# Designing a minibinder for inorganic pyrophosphatase Ppa

Our target was the inorganic pyrophosphatase Ppa from Desulfobacterales.

Target sequence: MTTSLLIKQTTTLEIEAFKRPKDIRVLKQTHVAFSGAPRKHWHDISKVILVADPFSRATFYYEFRLEDIDFIQEQPNLINDENEIIPIVRVWVKKRSVAIRCTPFIVDEMI

Starting binder sequence: DEYRERLLELIRRGDREGFREYMEEMVEEKGYPRVARAEYDNLVNMVFYFYESGYMTGEAQLRQLVDYVLSSLQ

The two are predicted to dock like this:
């Protein structure tokens, strides 16, 4: 079992409500953009998981409050070496909000 | 175009700090809006994760990553 399996247990976040056009130059004054794949939090509907490398065996993710996100900016798809589509967006998060960056790991008998 | 080649070279060398520093220099030289440290860190982590994991290593793929970074910084 790899840490990527933990991320695969999440479901895709529906982002249509966040796609309303925004003036990026104005948004940069009050927000910071983070790139990644947005996912629903496992248990807390008020939170969003943002995964930077959904195909990697070693994965970290961001955890943001949904209320701190004002815009999700669609981007052209990236295509990996295997011709698979990597759907990455930019999530615009309010400055001064509190967020978590996590690196999950496998708990096993060997240290 | 010259800075694209430099960014590609930095990825291939695995030079994370050089990549971040070059992005910072470019933003300053071009007069783009200030970019938060956390955004630079996010971009570096994403680019080097894709490259080091083996998912995006071909020239076309690395050009996509560089183009993504450049568009994000403007």
């Amino acid at each position: 079992m790899t840490t990527s399996l933990l991320i695969k247990q999440t479901t895709t976040l529906e982002i249509e409500a966040f796609k309303r056009p925004k003036d990026i130059r104005v948004l940069k004054q009050t927000h910071v953009a983070f790139s990644g794949a947005p996912r629903k939090h496992w248990h807390d509907i008020s939170k969003v998981i943002l995964v930077a490398d959904p195909f990697s065996r070693a994965t970290f993710y961001y955890e943001f409050r949904l209320e701190d996100i004002d815009f999700i900016q669609e981007q052209p798809n990236l295509i990996n070496d295997e011709n698979e589509i990597i759907p990455i967006v930019r999530v615009w998060v309010k400055k001064r909000s509190v967020a978590i960056r996590c690196t999950p790991f496998i708990v096993d008998e060997m240290i | 175009d010259e800075y694209r080649e430099r960014l590609l070279e930095l990825i291939r060398r695995g030079d994370r700090e050089g990549f971040r520093e070059y992005m910072e220099e470019m933003v300053e030289e071009k007069g783009y809006p200030r970019v938060a440290r956390a955004e630079y860190d996010n971009l570096v982590n994403m680019v080097f994760y894709f490259y080091e994991s083996g998912y995006m290593t071909g020239e076309a793929q690395l050009r996509q990553l560089v183009d993504y970074v450049l568009s994000s910084l403007q």

Every structure and binding outcome here is a prediction, with no experimental measurement behind it.

Step 1. We began with two binder substitutions, Q to K at position 61 and Y to N at position 68. Q61 had rested against target N80 and D81, while Y68 hydrogen-bonded to target S35 and touched Q75, L78 and I88. Set against the start, this variant was predicted to be a far weaker binder. No reliable complex emerged, perhaps partly because asparagine could not cover the greasy surface beneath the ring.

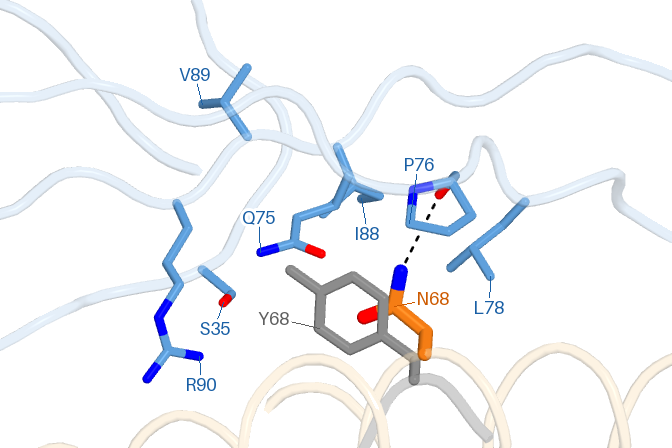
Y to N at position 68, with the old side chain gray, the new one orange, and target residues including S35, L78 and I88 blue. In every panel, a dashed line is a polar contact in that particular model; the text counts only contacts that most of the models share.

Step 2. Again from the start came N to E at position 45, Y to R at 49 and Q to K at 61. N45 had touched target F60, Y49 target D53 and F60, and Q61 target N80 and D81. The changes seemed to hurt predicted binding badly. The binder's placement became uncertain; possibly two charged side chains made poor neighbors for the target's F60 ring.

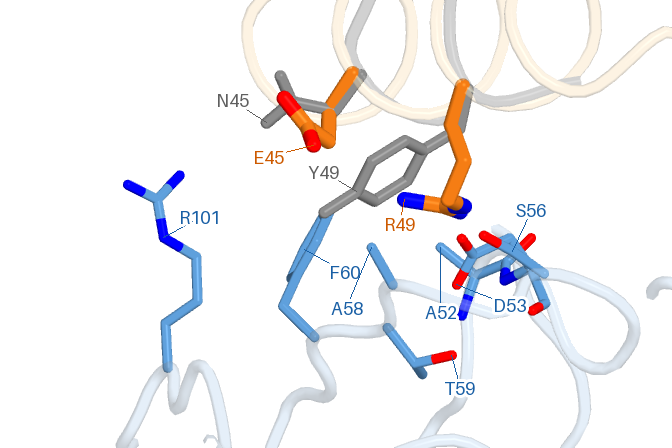
Y to R at position 49 and N to E at 45, overlaid on the earlier pose near target D53 and F60.

Step 3. Next were E to Q at position 39, which had formed a salt bridge with target R90, and Y to W at 49, beside target D53 and F60. Carrying these, the binder was expected to attach far less firmly than the start. It found no convincing pose. Either the lost charge or the larger ring could have been responsible.

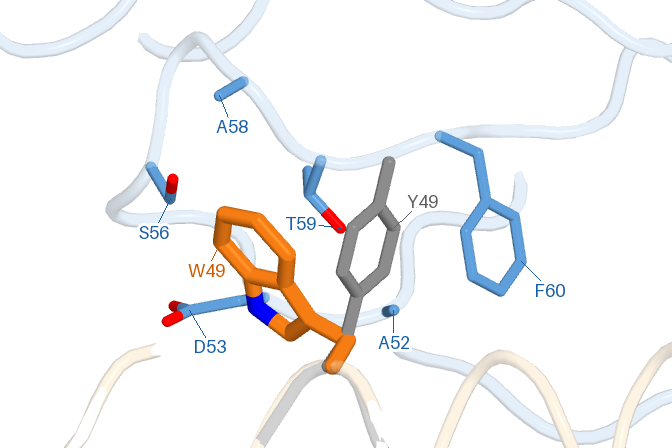
Y to W at position 49, near target D53, T59 and F60.

Step 4. This step combined P to E at position 33, M to I at 46 and Y to R at 55. P33 had touched target K28, M46 had grazed target S35, A52 and I88, and Y55 had contacted target F55 and D81. Compared with the start, the variant was a stronger binder in prediction, and became the best design so far. E33 formed a salt bridge with target R25, I46 met target F60, and R55 paired with target D53 and E84. Matching charges plausibly helped, though no substitution was tested alone.

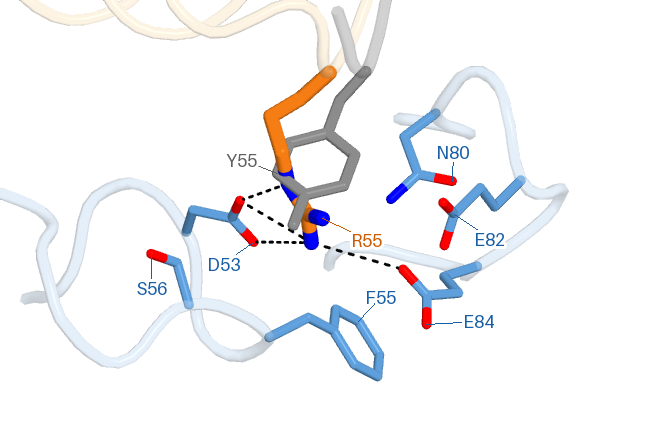
Y to R at position 55, near target D53, F55 and E84.

Step 5. On that design came E to Y at position 33, G to A at 54 and M to H at 56. E33 had paired with target R25, G54 had brushed target D81, and M56 had leaned on target N80. The changes appeared to do great harm to modelled binding. No dependable pose remained, perhaps reflecting the lost charge pair or a disturbed binder loop.

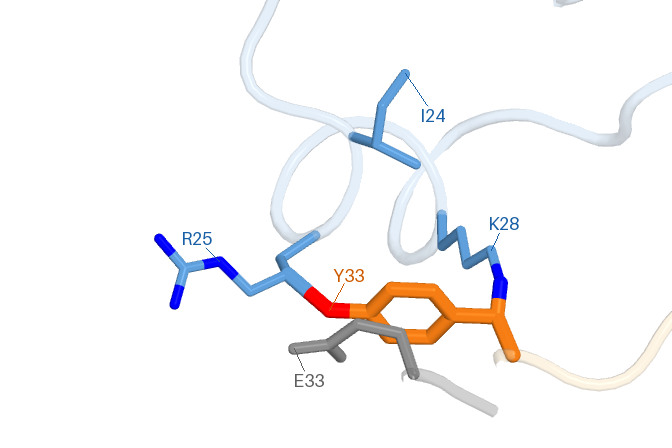
E to Y at position 33, near target R25 and K28.

Step 6. Then came I to V at position 46, which lay against target F60, and S to G at 71, which skimmed target Q75. With these, the binder was predicted to hold less firmly than the best design so far. V46 only grazed the target, and G71 made no lasting contact. Valine may have been too short, or glycine may have loosened its helix.

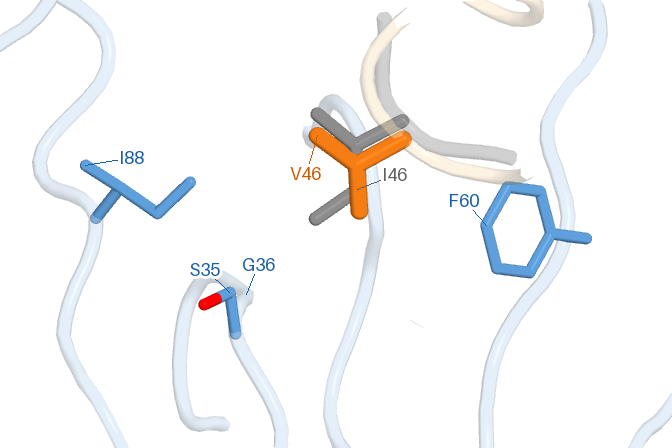
I to V at position 46, near target S35, F60 and I88.

Step 7. Here we had R to A at position 34, Q to I at 61 and L to P at 65. Q61 had contacted target N80 and D81, while R34 and L65 had only brushed target K28 and L78, respectively. Against the best design so far, this was computed to be a much weaker binder. Its position was unresolved; proline within the binder's fourth helix was a reasonable suspect, since it interrupts backbone hydrogen bonding.

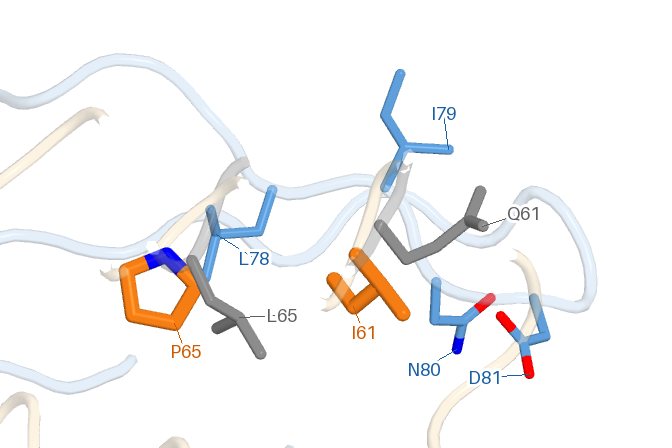
Q to I at position 61 and L to P at 65, overlaid on the earlier pose near target L78 through D81.

Step 8. This step paired Y to R at position 49 with S to Y at 71. Y49 had touched target D53, T59 and F60 and hydrogen-bonded to S56; S71 scarcely reached target Q75. The pair seemed to damage predicted binding severely. No trustworthy complex formed, as in step 2, suggesting that arginine could not replace the ring's packing despite the nearby target aspartate.

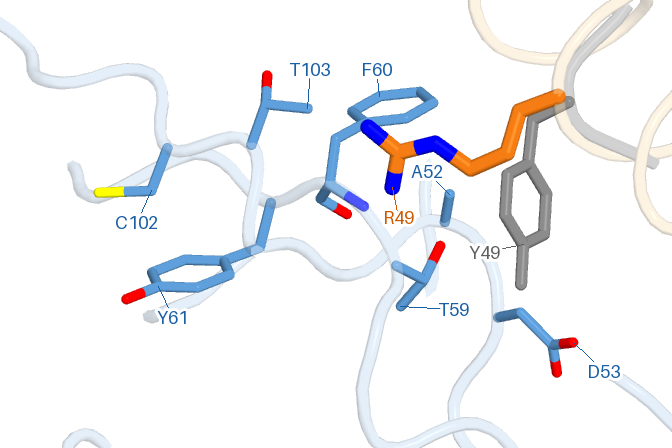
Y to R at position 49, overlaid on the earlier pose near target D53, T59 and F60.

Step 9. Next came G to S at position 58, Y to F at 68 and S to Q at 72. The old residues had hydrogen-bonded to target D81, S35 and R90, respectively. So altered, the binder was expected to attach less firmly than the best design so far. S58 lost steady contact, F68 kept only target L78 and I88, and Q72 added hydrogen bonds to target S35 and Q75. The missing tyrosine hydroxyl may have outweighed those gains.

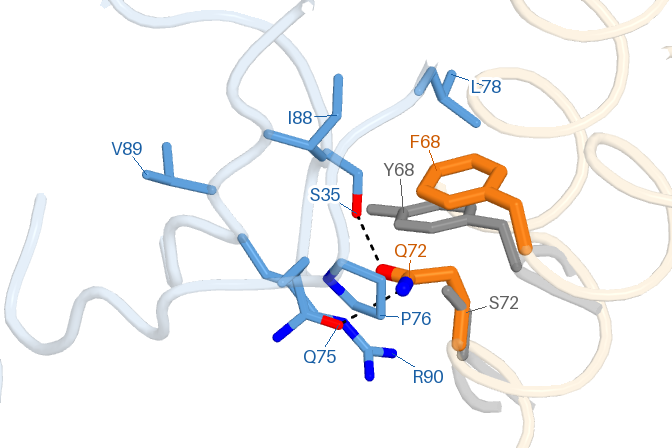
Y to F at position 68 and S to Q at 72, near target S35, Q75, I88 and R90.

Step 10. The substitutions were L to A at position 43, R to I at 55 and G to S at 58. L43 had grazed target S35, R55 had paired with target D53 and E84, and G58's backbone had bonded to target D81. Beside the best design so far, this variant was a far weaker predicted binder. It had no settled pose, possibly because isoleucine offered nothing to the target's acidic patch.

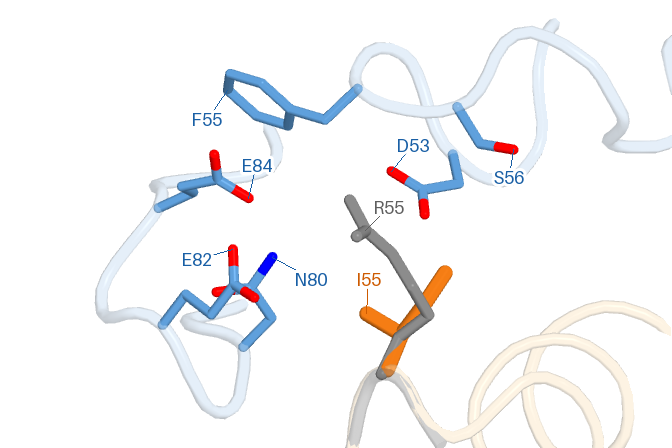
R to I at position 55, overlaid on the earlier pose near target D53 and E84.

Step 11. Now F to L at position 50 accompanied G to S at 58. F50 had rested on target A52, D53 and I86, and G58 had bonded to target D81. The changes seemed to help predicted binding, and both were carried forward. L50 touched target D53, S58 kept the backbone bond, and binder Q61 gained a hydrogen bond to target I79, although binder R55 lost its bridge to target E84. These mixed contacts did not clearly explain the gain.

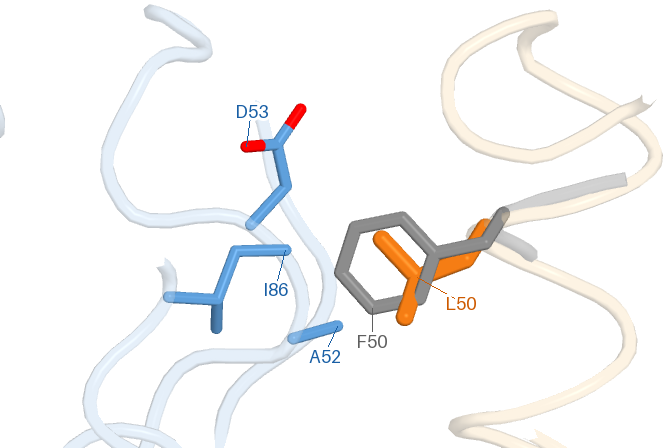
F to L at position 50, near target A52, D53 and I86.

Step 12. That design received M to Y at position 56, Q to W at 64 and S to E at 72. M56 had touched target L78 and N80, while Q64 and S72 had hydrogen-bonded to target I79 and R90, respectively. Carrying these, the binder was predicted to attach much less firmly. No credible pose emerged; two bulky rings may have crowded the target strand around I79.

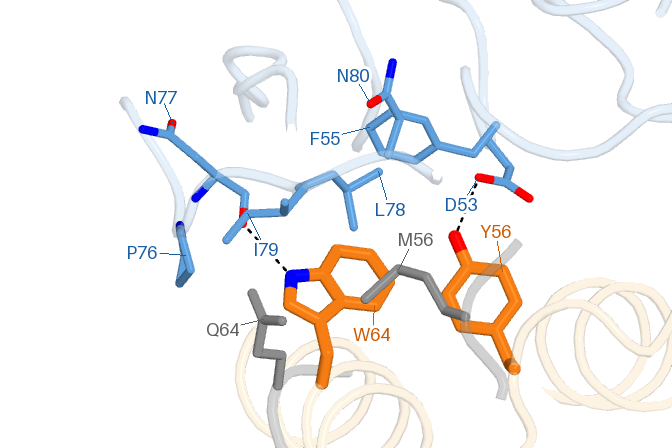
M to Y at position 56 and Q to W at 64, near target L78, I79 and N80.

Step 13. Next were S to Y at position 71, which had brushed target Q75, and L to D at 73, which had no steady target partner. Against the best design so far, the variant was modelled as a far weaker binder. Y71 made no lasting contact, D73 hardly reached target R90, and binder N42, I46 and S58 each lost contact with a target partner. Replacing a helix leucine with a charge may have disturbed the binder's own fold.

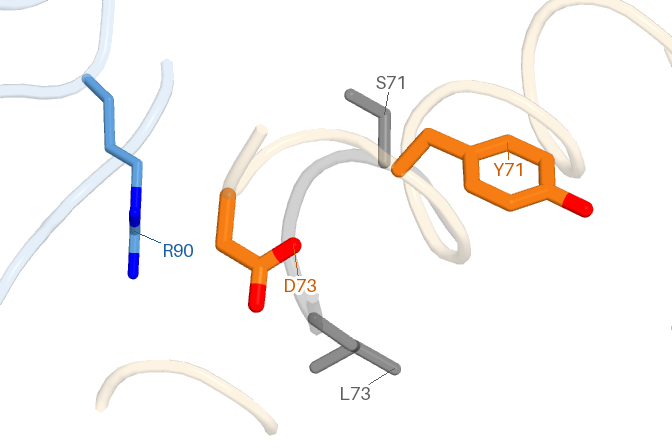
L to D at position 73 and S to Y at 71 near target R90, with the old binder overlaid on the new pose.

Step 14. Here came E to H at position 33, N to I at 42 and S to L at 71. E33 had touched target R25, and S71 had grazed target Q75. N42 had nestled against target F34 and Y62, hydrogen-bonding to the backbone of S35. The changes appeared to hurt computed binding greatly. The pose was uncertain, perhaps because isoleucine's side chain could not supply that bond.

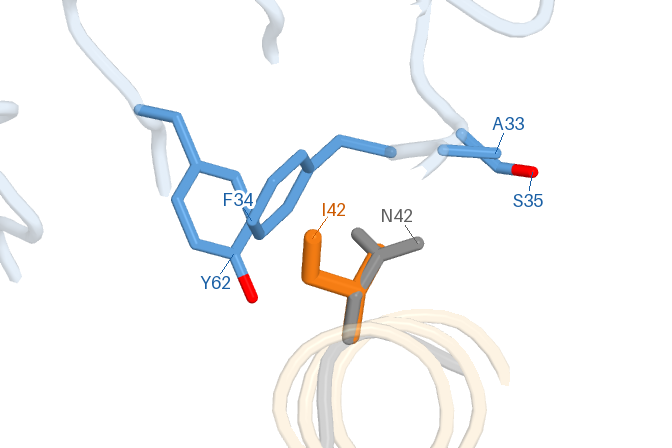
N to I at position 42, overlaid on the earlier pose near target F34, S35 and Y62.

Step 15. This step brought N to R at position 42, T to K at 57 and Y to W at 68. N42 and Y68 had both hydrogen-bonded to target S35, and T57 to target D81. With these, the binder was expected to hold far less firmly than the best design so far. It could not be placed reliably, possibly because larger side chains did not fit these polar sites.

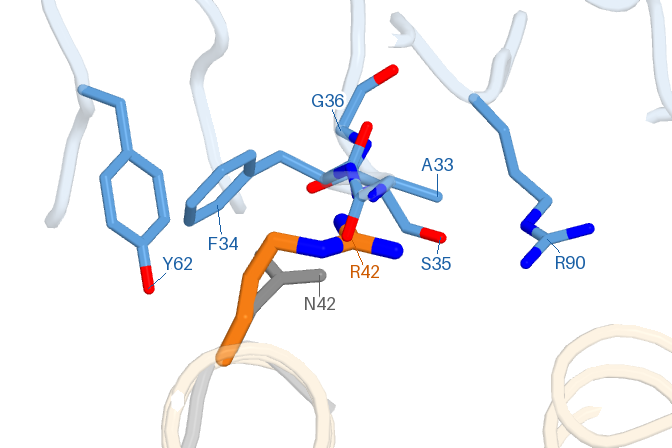
N to R at position 42, overlaid on the earlier pose near target F34, S35 and R90.

Step 16. Then came E to D at position 33, beside target R25, and M to Y at 56, against target L78 and N80. Set against the best design so far, this was predicted to be a much weaker binder. D33 formed a salt bridge with target R25, and Y56 contacted target I79, N80, D81 and I86. However, binder S58 lost its bond to target D81 and binder N42 its packing against target S35, so the ring may have shifted the interface.

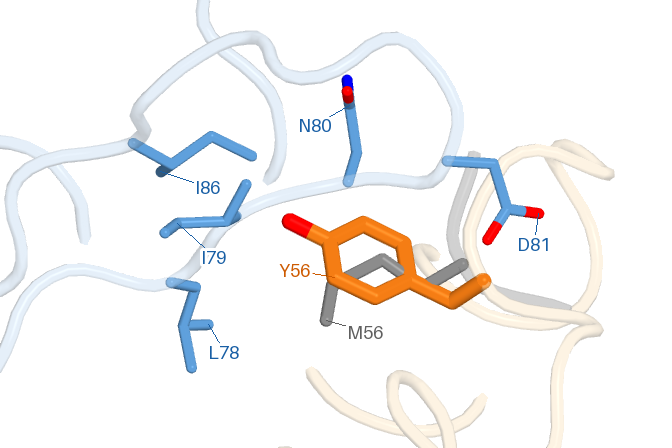
M to Y at position 56, near target I79, N80, D81 and I86.

Step 17. We then had E to R at position 39, M to Q at 56 and Q to L at 61. E39 had paired with target R90, M56 had touched target L78 and N80, and Q61 had bonded to target I79. The changes seemed to set predicted binding back sharply. No clear pose survived; repulsion between binder R39 and target R90 was one plausible cause.

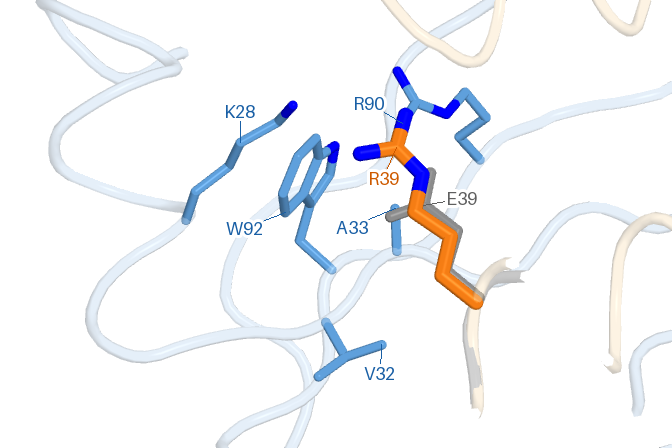
E to R at position 39, overlaid on the earlier pose near target A33 and R90.

Step 18. Next came R to P at position 34, Q to S at 61 and S to Q at 72. R34 had skimmed target K28, Q61 had contacted target I79 through D81, and S72's backbone had bonded to target R90. Carrying these, the binder was predicted to attach more firmly, and all three were kept. P34 had no steady target contact, while S61 hydrogen-bonded to target D81 and Q72 to target Q75 and R90. Those bonds probably contributed, and proline may have stiffened its loop.

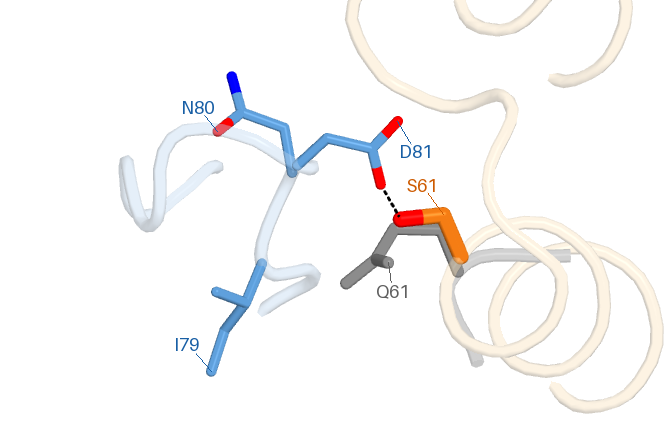
Q to S at position 61, near target I79, N80 and D81.

Step 19. That design received R to K at position 55, Q to R at 64 and Q to R at 72. R55 had contacted target D53, F55 and N80 through E82, Q64 target I79, and Q72 target Q75 and R90. Against the best design so far, the variant was computed to be a far weaker binder. K55 bridged target D53 and E84 but lost arginine's packing, R64 kept its bond, and R72 sat close to target R90. Lost packing and like-charge repulsion were both plausible costs.

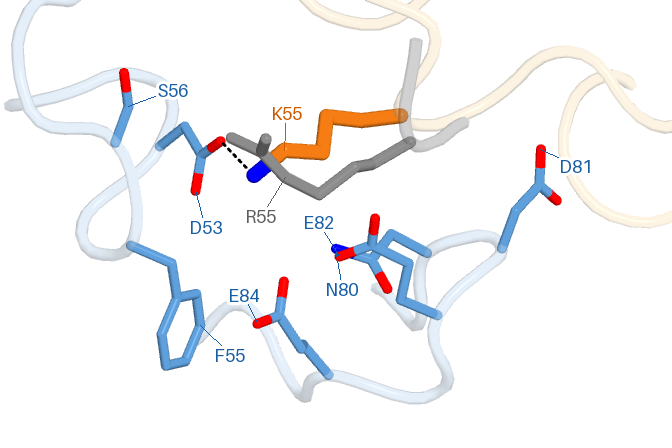
R to K at position 55, near target D53, F55 and E84.

The best design overall came from step 18 and carried the substitutions of steps 4, 11 and 18. It was predicted to bind far better than the start, with a confidently modelled interface.

Final binder sequence: DEYRERLLELIRRGDREGFREYMEEMVEEKGYEPVARAEYDNLVNIVFYLYESGRMTSEASLRQLVDYVLSQLQ

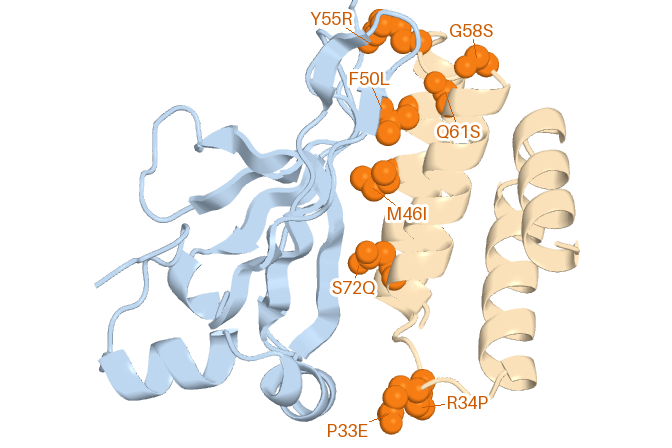
The final complex, with the target pale blue, the binder pale orange, and side chains that differ from the start as orange spheres.

So what did this target want? Substitutions always came in groups, so these preferences are inferences. Along the binder's third helix, the predictions favored an acid at 39 facing target R90 and asparagine at 42 bonding to the backbone of target S35. They also favored isoleucine at 46, tyrosine at 49 and leucine at 50, covering the surface around target A52 and F60.

In the binder's following loop and fourth helix, they favored arginine at 55 for both charge and packing near target D53, methionine at 56, and small hydroxyl side chains at 57, 58 and 61 around target D81. Glutamine at 64 suited the backbone of target I79, tyrosine at 68 offered a hydroxyl to target S35 and a ring to I88, and neutral glutamine at 72 reached target Q75 and R90.

The predictions disfavored designs that placed positive charge beside target R90, put rings at binder position 56, replaced binder N42, Y49 or Y68, or exchanged the fourth helix's L65 or L73 for proline or aspartate, respectively.